# Changing a minibinder against a RelE/ParE family toxin

The target was a type II toxin-antitoxin system RelE/ParE family toxin from Mucilaginibacter sp.

Target sequence: MAGRVILSAKAYADIDRIVEFNNNRNKSDIYSKKFIKSLYQQLKILENHKTVGIKIVEENIYVFIWDQYYIFYNLTGHDNVEISSIYHQKENVSR

Starting binder sequence: MSKKEEVKNAIKFMEKKIKKAKKKGINTDELEKKLEEAKEIVKNGKDEEEIYESVSDNAIKFLPELLEILN

In silico complex, binder last:
């Protein structure tokens, strides 16, 4: 059967962090809901189009970008897409 | 991190989100179904790699159920 998208432990923590950030900052679940919905859609895209991201050859990792988010992933055995981390663009800028 | 630890983190994630939804007084029956499916995969699985992949797939399917109750 076709390979799967797999979430790493860090990916779960990243999802939780982003959800909590959106809820706390906005005093509402509207933005975390939008994040979850769009994340799910991106995971389905990655499942069907495993090389759509930008490959960083030196790191043997792909970066997929949507809206203001990055997904870092690699391809492993059985054509699996393993999600290693998820970040908001502004998280990559230390302040 | 071992695949066994990765599976534990998937379950912890689902449990945390269910706990938060319950604190809001939201019906969590469908979320709990996904959690129980993941636990059954762990209980009944014989291949560590298949357990890892199947639990992750179940956790991803948890996300749209979370959307349905967040409104």
């Amino acid at each position: 059967m076709a390979g799967r998208v797999i979430l790493s432990a860090k990916a779960y923590a990243d999802i939780d962090r982003i959800v909590e950030f959106n809820n706390n900052r906005n005093k509402s679940d509207i933005y975390s809901k939008k994040f979850i919905k769009s994340l799910y859609q991106q995971l389905k895209i990655l499942e069907n189009h495993k090389t759509v991201g930008i490959k960083i050859v030196e790191e043997n990792i792909y970066v997929f970008i949507w809206d203001q988010y990055y997904i870092f992933y690699n391809l492993t055995g059985h054509d699996n897409v393993e999600i290693s981390s998820i970040y908001h663009q502004k998280e990559n800028v230390s302040r | 991190m071992s695949k066994k630890e990765e599976v534990k983190n998937a379950i912890k994630f689902m449990e945390k989100k269910i706990k938060k939804a319950k604190k809001k007084g939201i019906n969590t029956d469908e979320l709990e179904k996904k959690l129980e499916e993941a636990k059954e995969i762990v209980k009944n699985g014989k291949d560590e790699e298949e357990i890892y992949e199947s639990v992750s797939d179940n956790a991803i399917k948890f996300l749209p159920e979370l959307l349905e109750i967040l409104n």

All structures and effects on binding described here were computer predictions, plausible perhaps, but not measured.

## E50→V/I60→M

With E50→V/I60→M, computed binding fell far below that of the starting design, the initial reference. In binder helix 3, I60 had nestled among target V5, L7, Y40 and L43, while E50 had no lasting partner. The mutant could not be placed reliably. Flexible methionine may have suited that hydrophobic patch poorly, but neither change was tested alone.

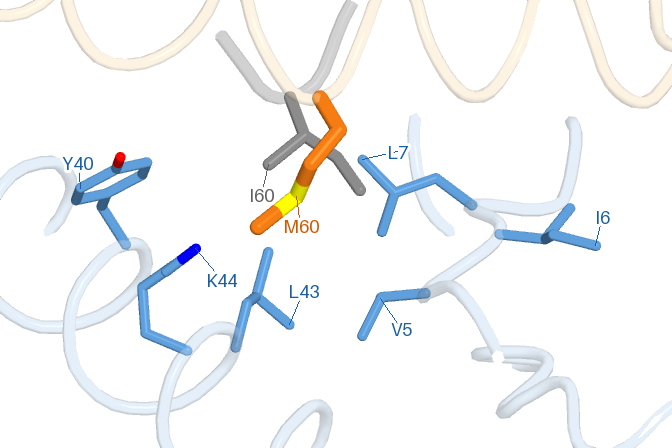
I60→M near target V5, L7, Y40 and L43, with the old side chain gray, the new one orange and target residues blue. These views use one predicted model apiece and draw its polar contacts as dashes; the discussion ignores those that don't recur across predictions.

## E50→T/I60→M

E50→T/I60→M also ranked far worse and gave no dependable complex. The shared methionine was the natural suspect, although both mutants also lost the binder's E50.

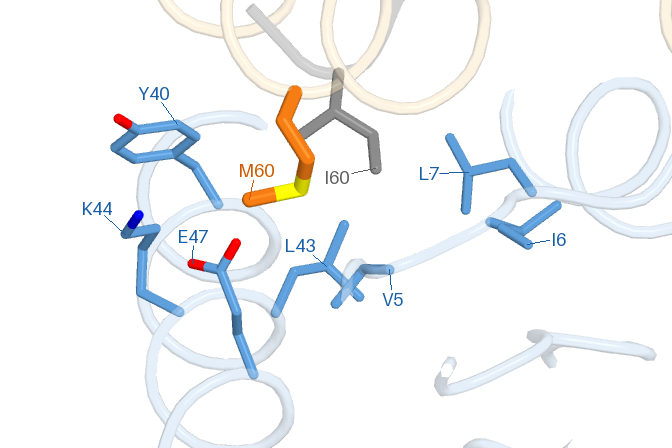
I60→M beside target V5, L7, Y40, L43 and E47.

## A59→E

A59→E was predicted to be very harmful. Binder A59 had rested against target Y12. The new arrangement was uncertain, but a longer, charged side chain probably fitted badly against that ring.

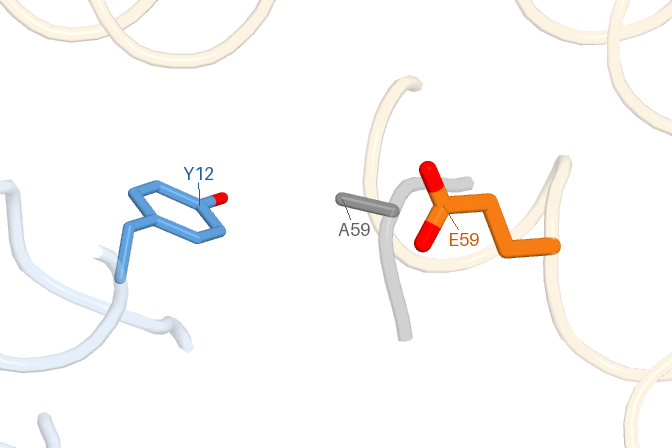
A59→E overlaid on the earlier pose, beside target Y12.

## E50→L/L70→F

E50→L/L70→F was inferior by the score. Near the binder's end, L70 had touched target K33. A rigid ring might have been awkward there, but with no trustworthy pose, its effect could not be separated from the loss of E50.

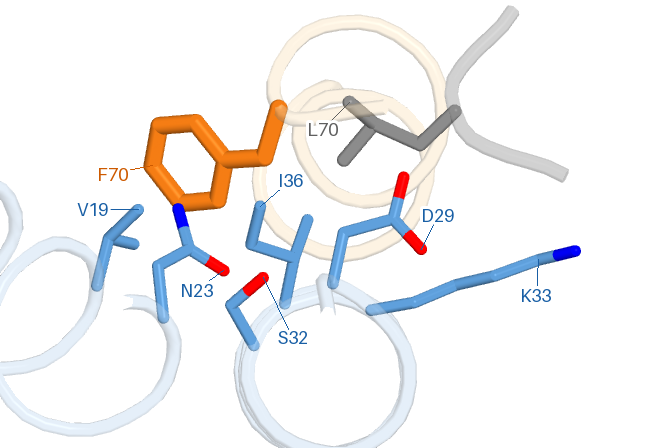
L70→F overlaid on the earlier pose, near target D29, K33 and I36.

## E50→D/P64→F

Computed binding went down with E50→D/P64→F. Binder P64 had leaned on target Y40, and the new contacts were unclear. Since aspartate preserved the charge at 50, suspicion fell on phenylalanine, which added bulk and could have altered the helix's shape.

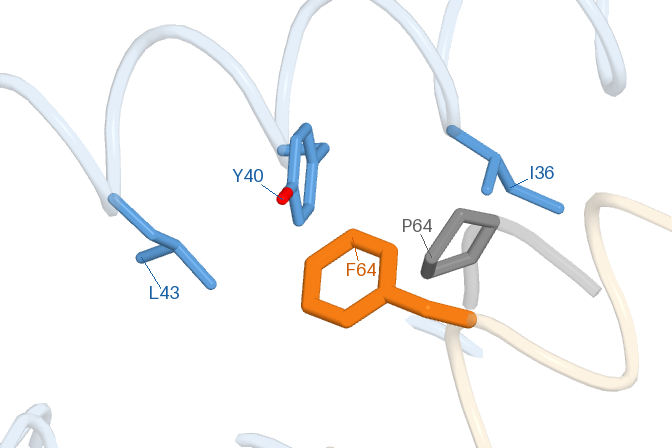
P64→F beside target I36, Y40 and L43.

## I60→V/L66→Y

I60→V/L66→Y ranked worse, with no convincing placement. Valine may have underfilled the patch around target L7 and Y40, or tyrosine may have crowded target I36, which binder L66 had touched.

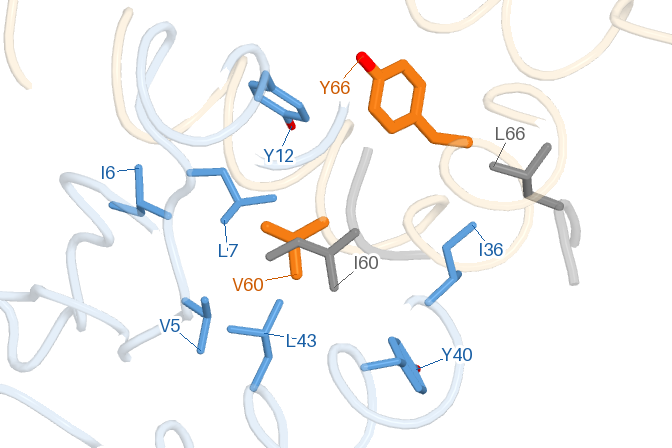
I60→V/L66→Y among target L7, I36, Y40 and L43.

## N9→V/F13→L

N9→V/F13→L was predicted to be harmful. In binder helix 1, N9 had met target A9, and F13 had spanned target Y12, I15 and D16. The mutant's pose was unresolved. Losing the broad ring was one possible cause, and valine's weak preference for helices another.

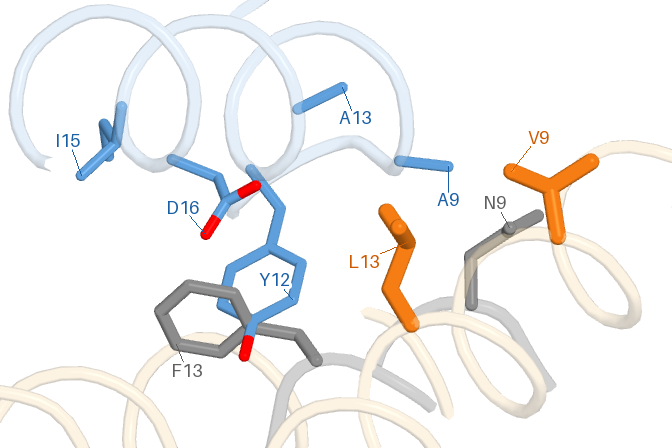
N9→V/F13→L near target A9, Y12, I15 and D16.

## N9→A/Y52→H

Computed binding went up sharply with N9→A/Y52→H, and this mutant became the reference. Both positions kept their partners: binder A9 touched target A9, and H52 touched target I6. Elsewhere, binder E53 drew against target N80 and N71 reached target D29, while E6 lost its hydrogen bond to target A9 and sat near the like-charged target E82.

These mixed shifts did not explain so large a gain. Alanine may have steadied helix 1, or the smaller ring at 52 may have fitted better, but neither could claim sole credit.

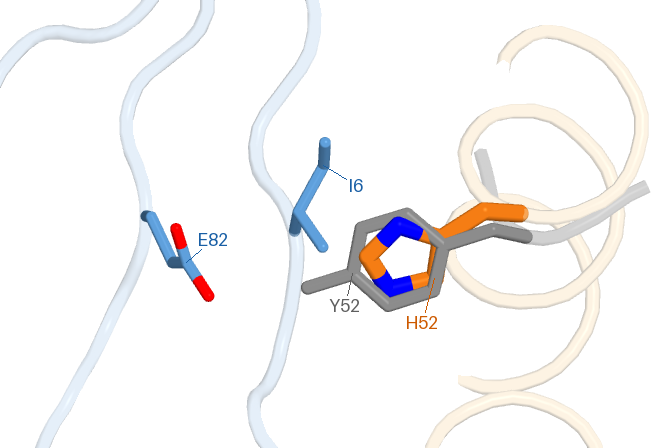
Y52→H beside target I6 and E82.

## F13→L/E53→A

F13→L/E53→A ranked far below the new reference. Besides losing the F13 ring, the binder gave up E53, which had touched target I6 and hydrogen-bonded to target N80. No credible complex emerged, perhaps because both contacting helices lost support together.

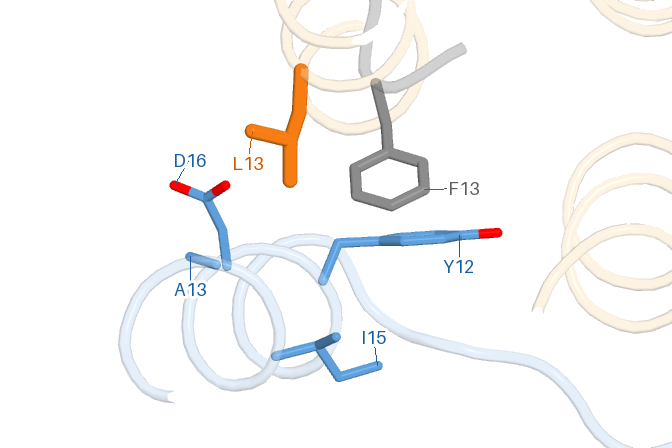
F13→L facing target Y12, I15 and D16.

## E68→K

E68→K was predicted to be helpful and was carried forward. Neither side chain touched the target consistently. Binder K16 and K17 settled against target D16, E53 shifted its packing from target N80 to R4, and N71 left target D29. The benefit was presumably indirect, possibly through the binder's overall charge.

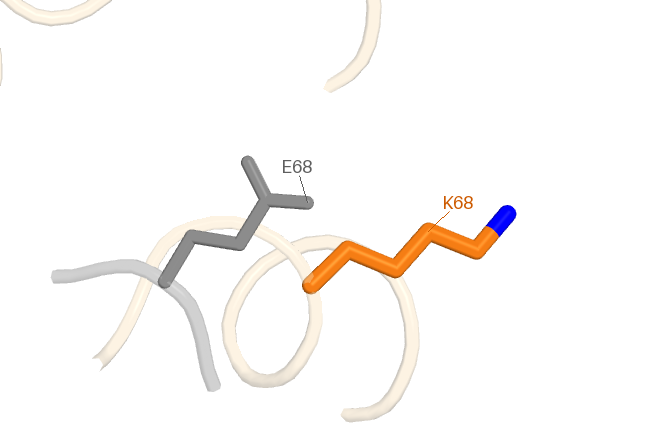
E68→K with the old binder overlaid on the new pose and no target residue close enough to draw.

## F13→K

F13→K sent computed binding steeply down and left the pose uncertain. This single change isolated the importance of binder F13. A slender, charged lysine probably could not replace the flat, nonpolar surface offered to target Y12 and I15, even with acidic D16 nearby.

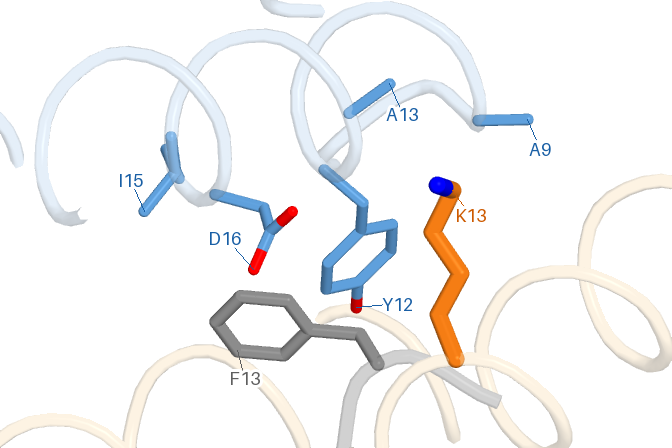
F13→K facing target Y12, I15 and D16.

## E49→A/L66→V

E49→A/L66→V scored as inferior to the reference. Alanine removed binder E49's hydrogen bond to target H78, while V66 still reached target I36. Binder K20 also lost its salt bridge to target E20, and K16 and K17 loosened against target D16. Either the missing polar links or the smaller hydrophobic side chain could have mattered.

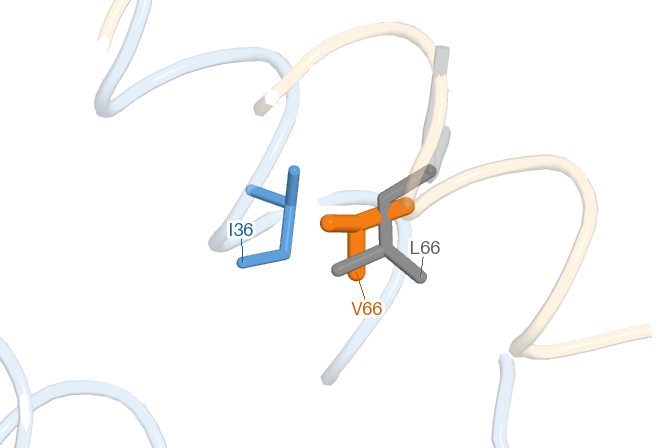
L66→V beside target I36.

## E6→D/L67→V

E6→D/L67→V ranked better and became the reference. Binder D6 kept the contact with target S8 and added a hydrogen bond to the backbone of target A9. Backbone amides at the start of a helix often lack partners, which may explain why a short acidic side chain suited this spot.

V67 retained leucine's contacts with target K33, I36 and K37. Binder A9 also reached target Y12, L63 met target I36, and S56 gained a hydrogen bond to the backbone of target V5. Either change could have been responsible.

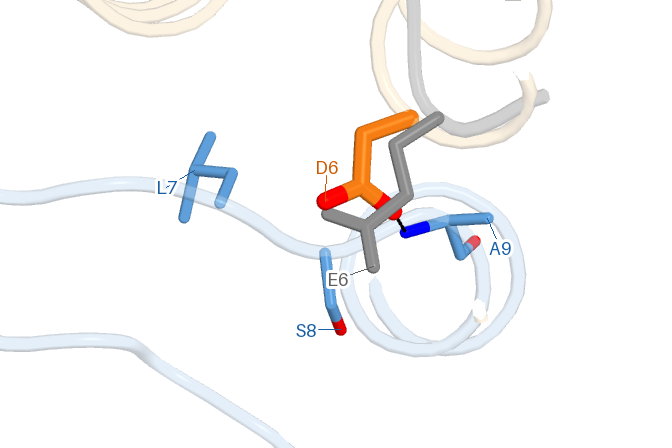
E6→D beside target L7, S8 and A9.

## F13→I/K24→L

F13→I/K24→L was far inferior by the score. It removed both the binder's ring at 13 and the lysine that had paired with target D29, leaving no reliable pose. The result fitted a need for phenylalanine's shape beyond mere hydrophobicity, although the lost charge may have contributed.

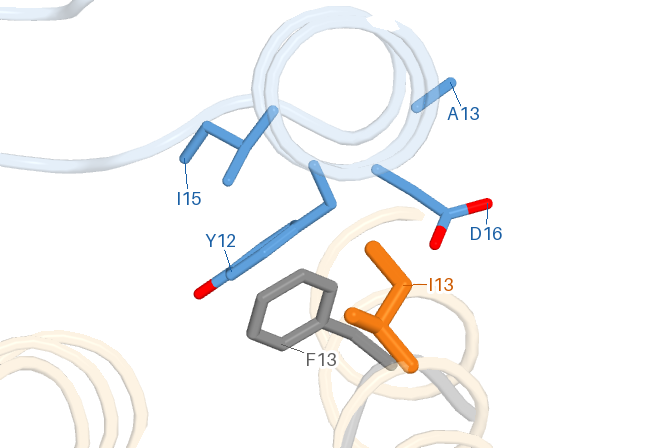
F13→I overlaid on the earlier pose, near target Y12, I15 and D16.

## K17→H/K34→I

K17→H/K34→I was predicted to be harmless but no improvement, so it was not kept. Binder H17 replaced a salt bridge to target D16 with a hydrogen bond, and position 34 in helix 2 remained without a steady partner. New salt bridges from binder E53 and D57 to target R4 brought no net gain.

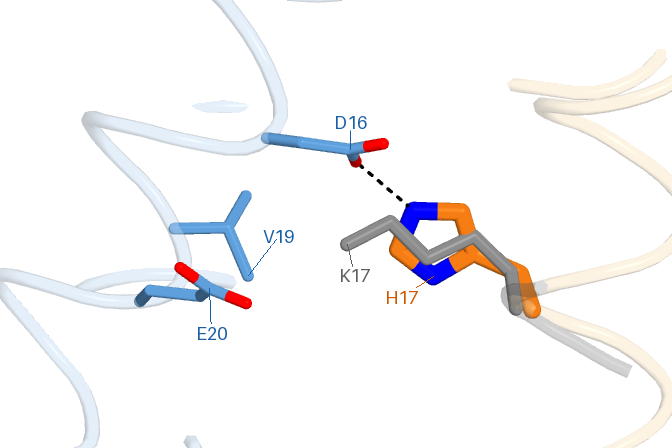
K17→H near target D16, V19 and E20.

## K17→H/K20→Q

K17→H/K20→Q ranked about level with the reference, which stayed. Binder H17 again hydrogen-bonded to target D16, while Q20 lost lysine's salt bridge to target E20. That bridge seemed dispensable, as ion pairs exposed to water often are.

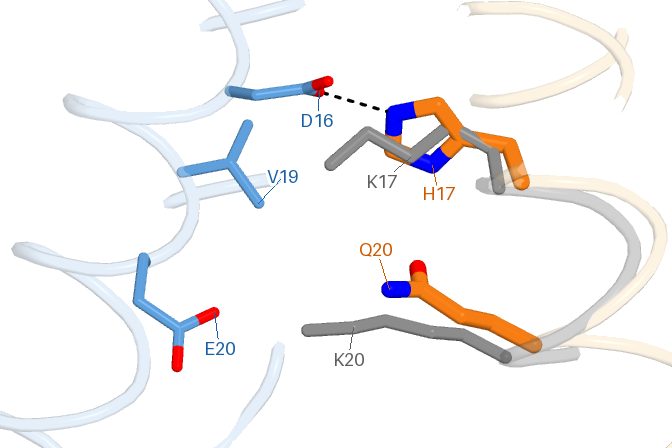
K17→H/K20→Q near target D16, V19 and E20.

## K17→R/K20→R

Computed binding held roughly steady with K17→R/K20→R, which was not adopted. Binder R17 formed salt bridges with target D16 and E20 and touched V19, while R20 kept the bridge to target E20. Extra contacts along this acidic stretch apparently added little.

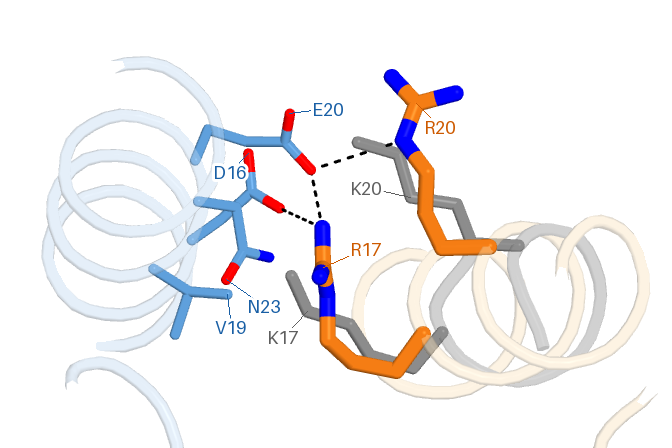
K17→R/K20→R near target D16, V19, E20 and N23.

## H52→W/S56→G

H52→W/S56→G scored about the same, leaving the reference unchanged. Binder W52 touched target E82 as well as I6. G56 only grazed the target, losing serine's hydrogen bonds to the backbone of target V5 and L7. Binder E53 and D57 gained contacts with target H78 and R4, respectively, while I60 lost target L43. Gains and losses may have cancelled.

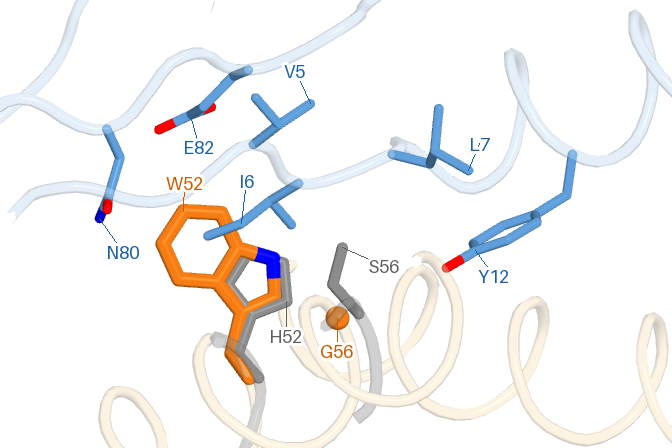
H52→W/S56→G near target V5, I6, L7 and E82.

## The final design and what the target wants

The best design combined E6→D/N9→A/Y52→H/L67→V/E68→K. It ranked far better than the start, and its interface was predicted with confidence.

Final sequence: MSKKEDVKAAIKFMEKKIKKAKKKGINTDELEKKLEEAKEIVKNGKDEEEIHESVSDNAIKFLPELVKILN

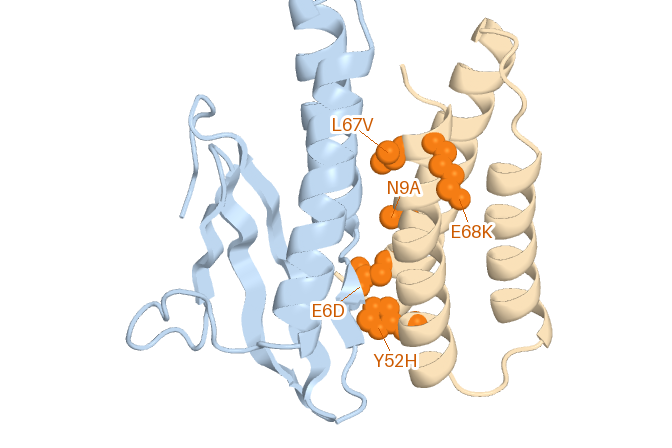
The final complex, with the target pale blue, the binder pale orange and side chains that differ from the start as orange spheres.

The predictions favored a closely fitted nonpolar core. The clearest preferences were binder F13 against target Y12 and I15, and small A59 against target Y12. Paired changes suggested keeping binder I60 among target V5, L7, Y40 and L43, P64 beside target Y40, and leucines at 66 and 70 along target I36 and K33.

Around that core, the predictions favored smaller binder residues, tested in pairs: A9 with H52, and V67 with D6, which could hydrogen-bond to the target's backbone. Lysine was preferred to glutamate at binder position 68, while positions 17 and 20 accepted several polar or basic side chains.

The changes to avoid were replacing F13, putting glutamate at 59 and, less certainly, reshaping the other core residues or removing binder E49, E50 or E53. Adding salt bridges did not in itself raise computed binding.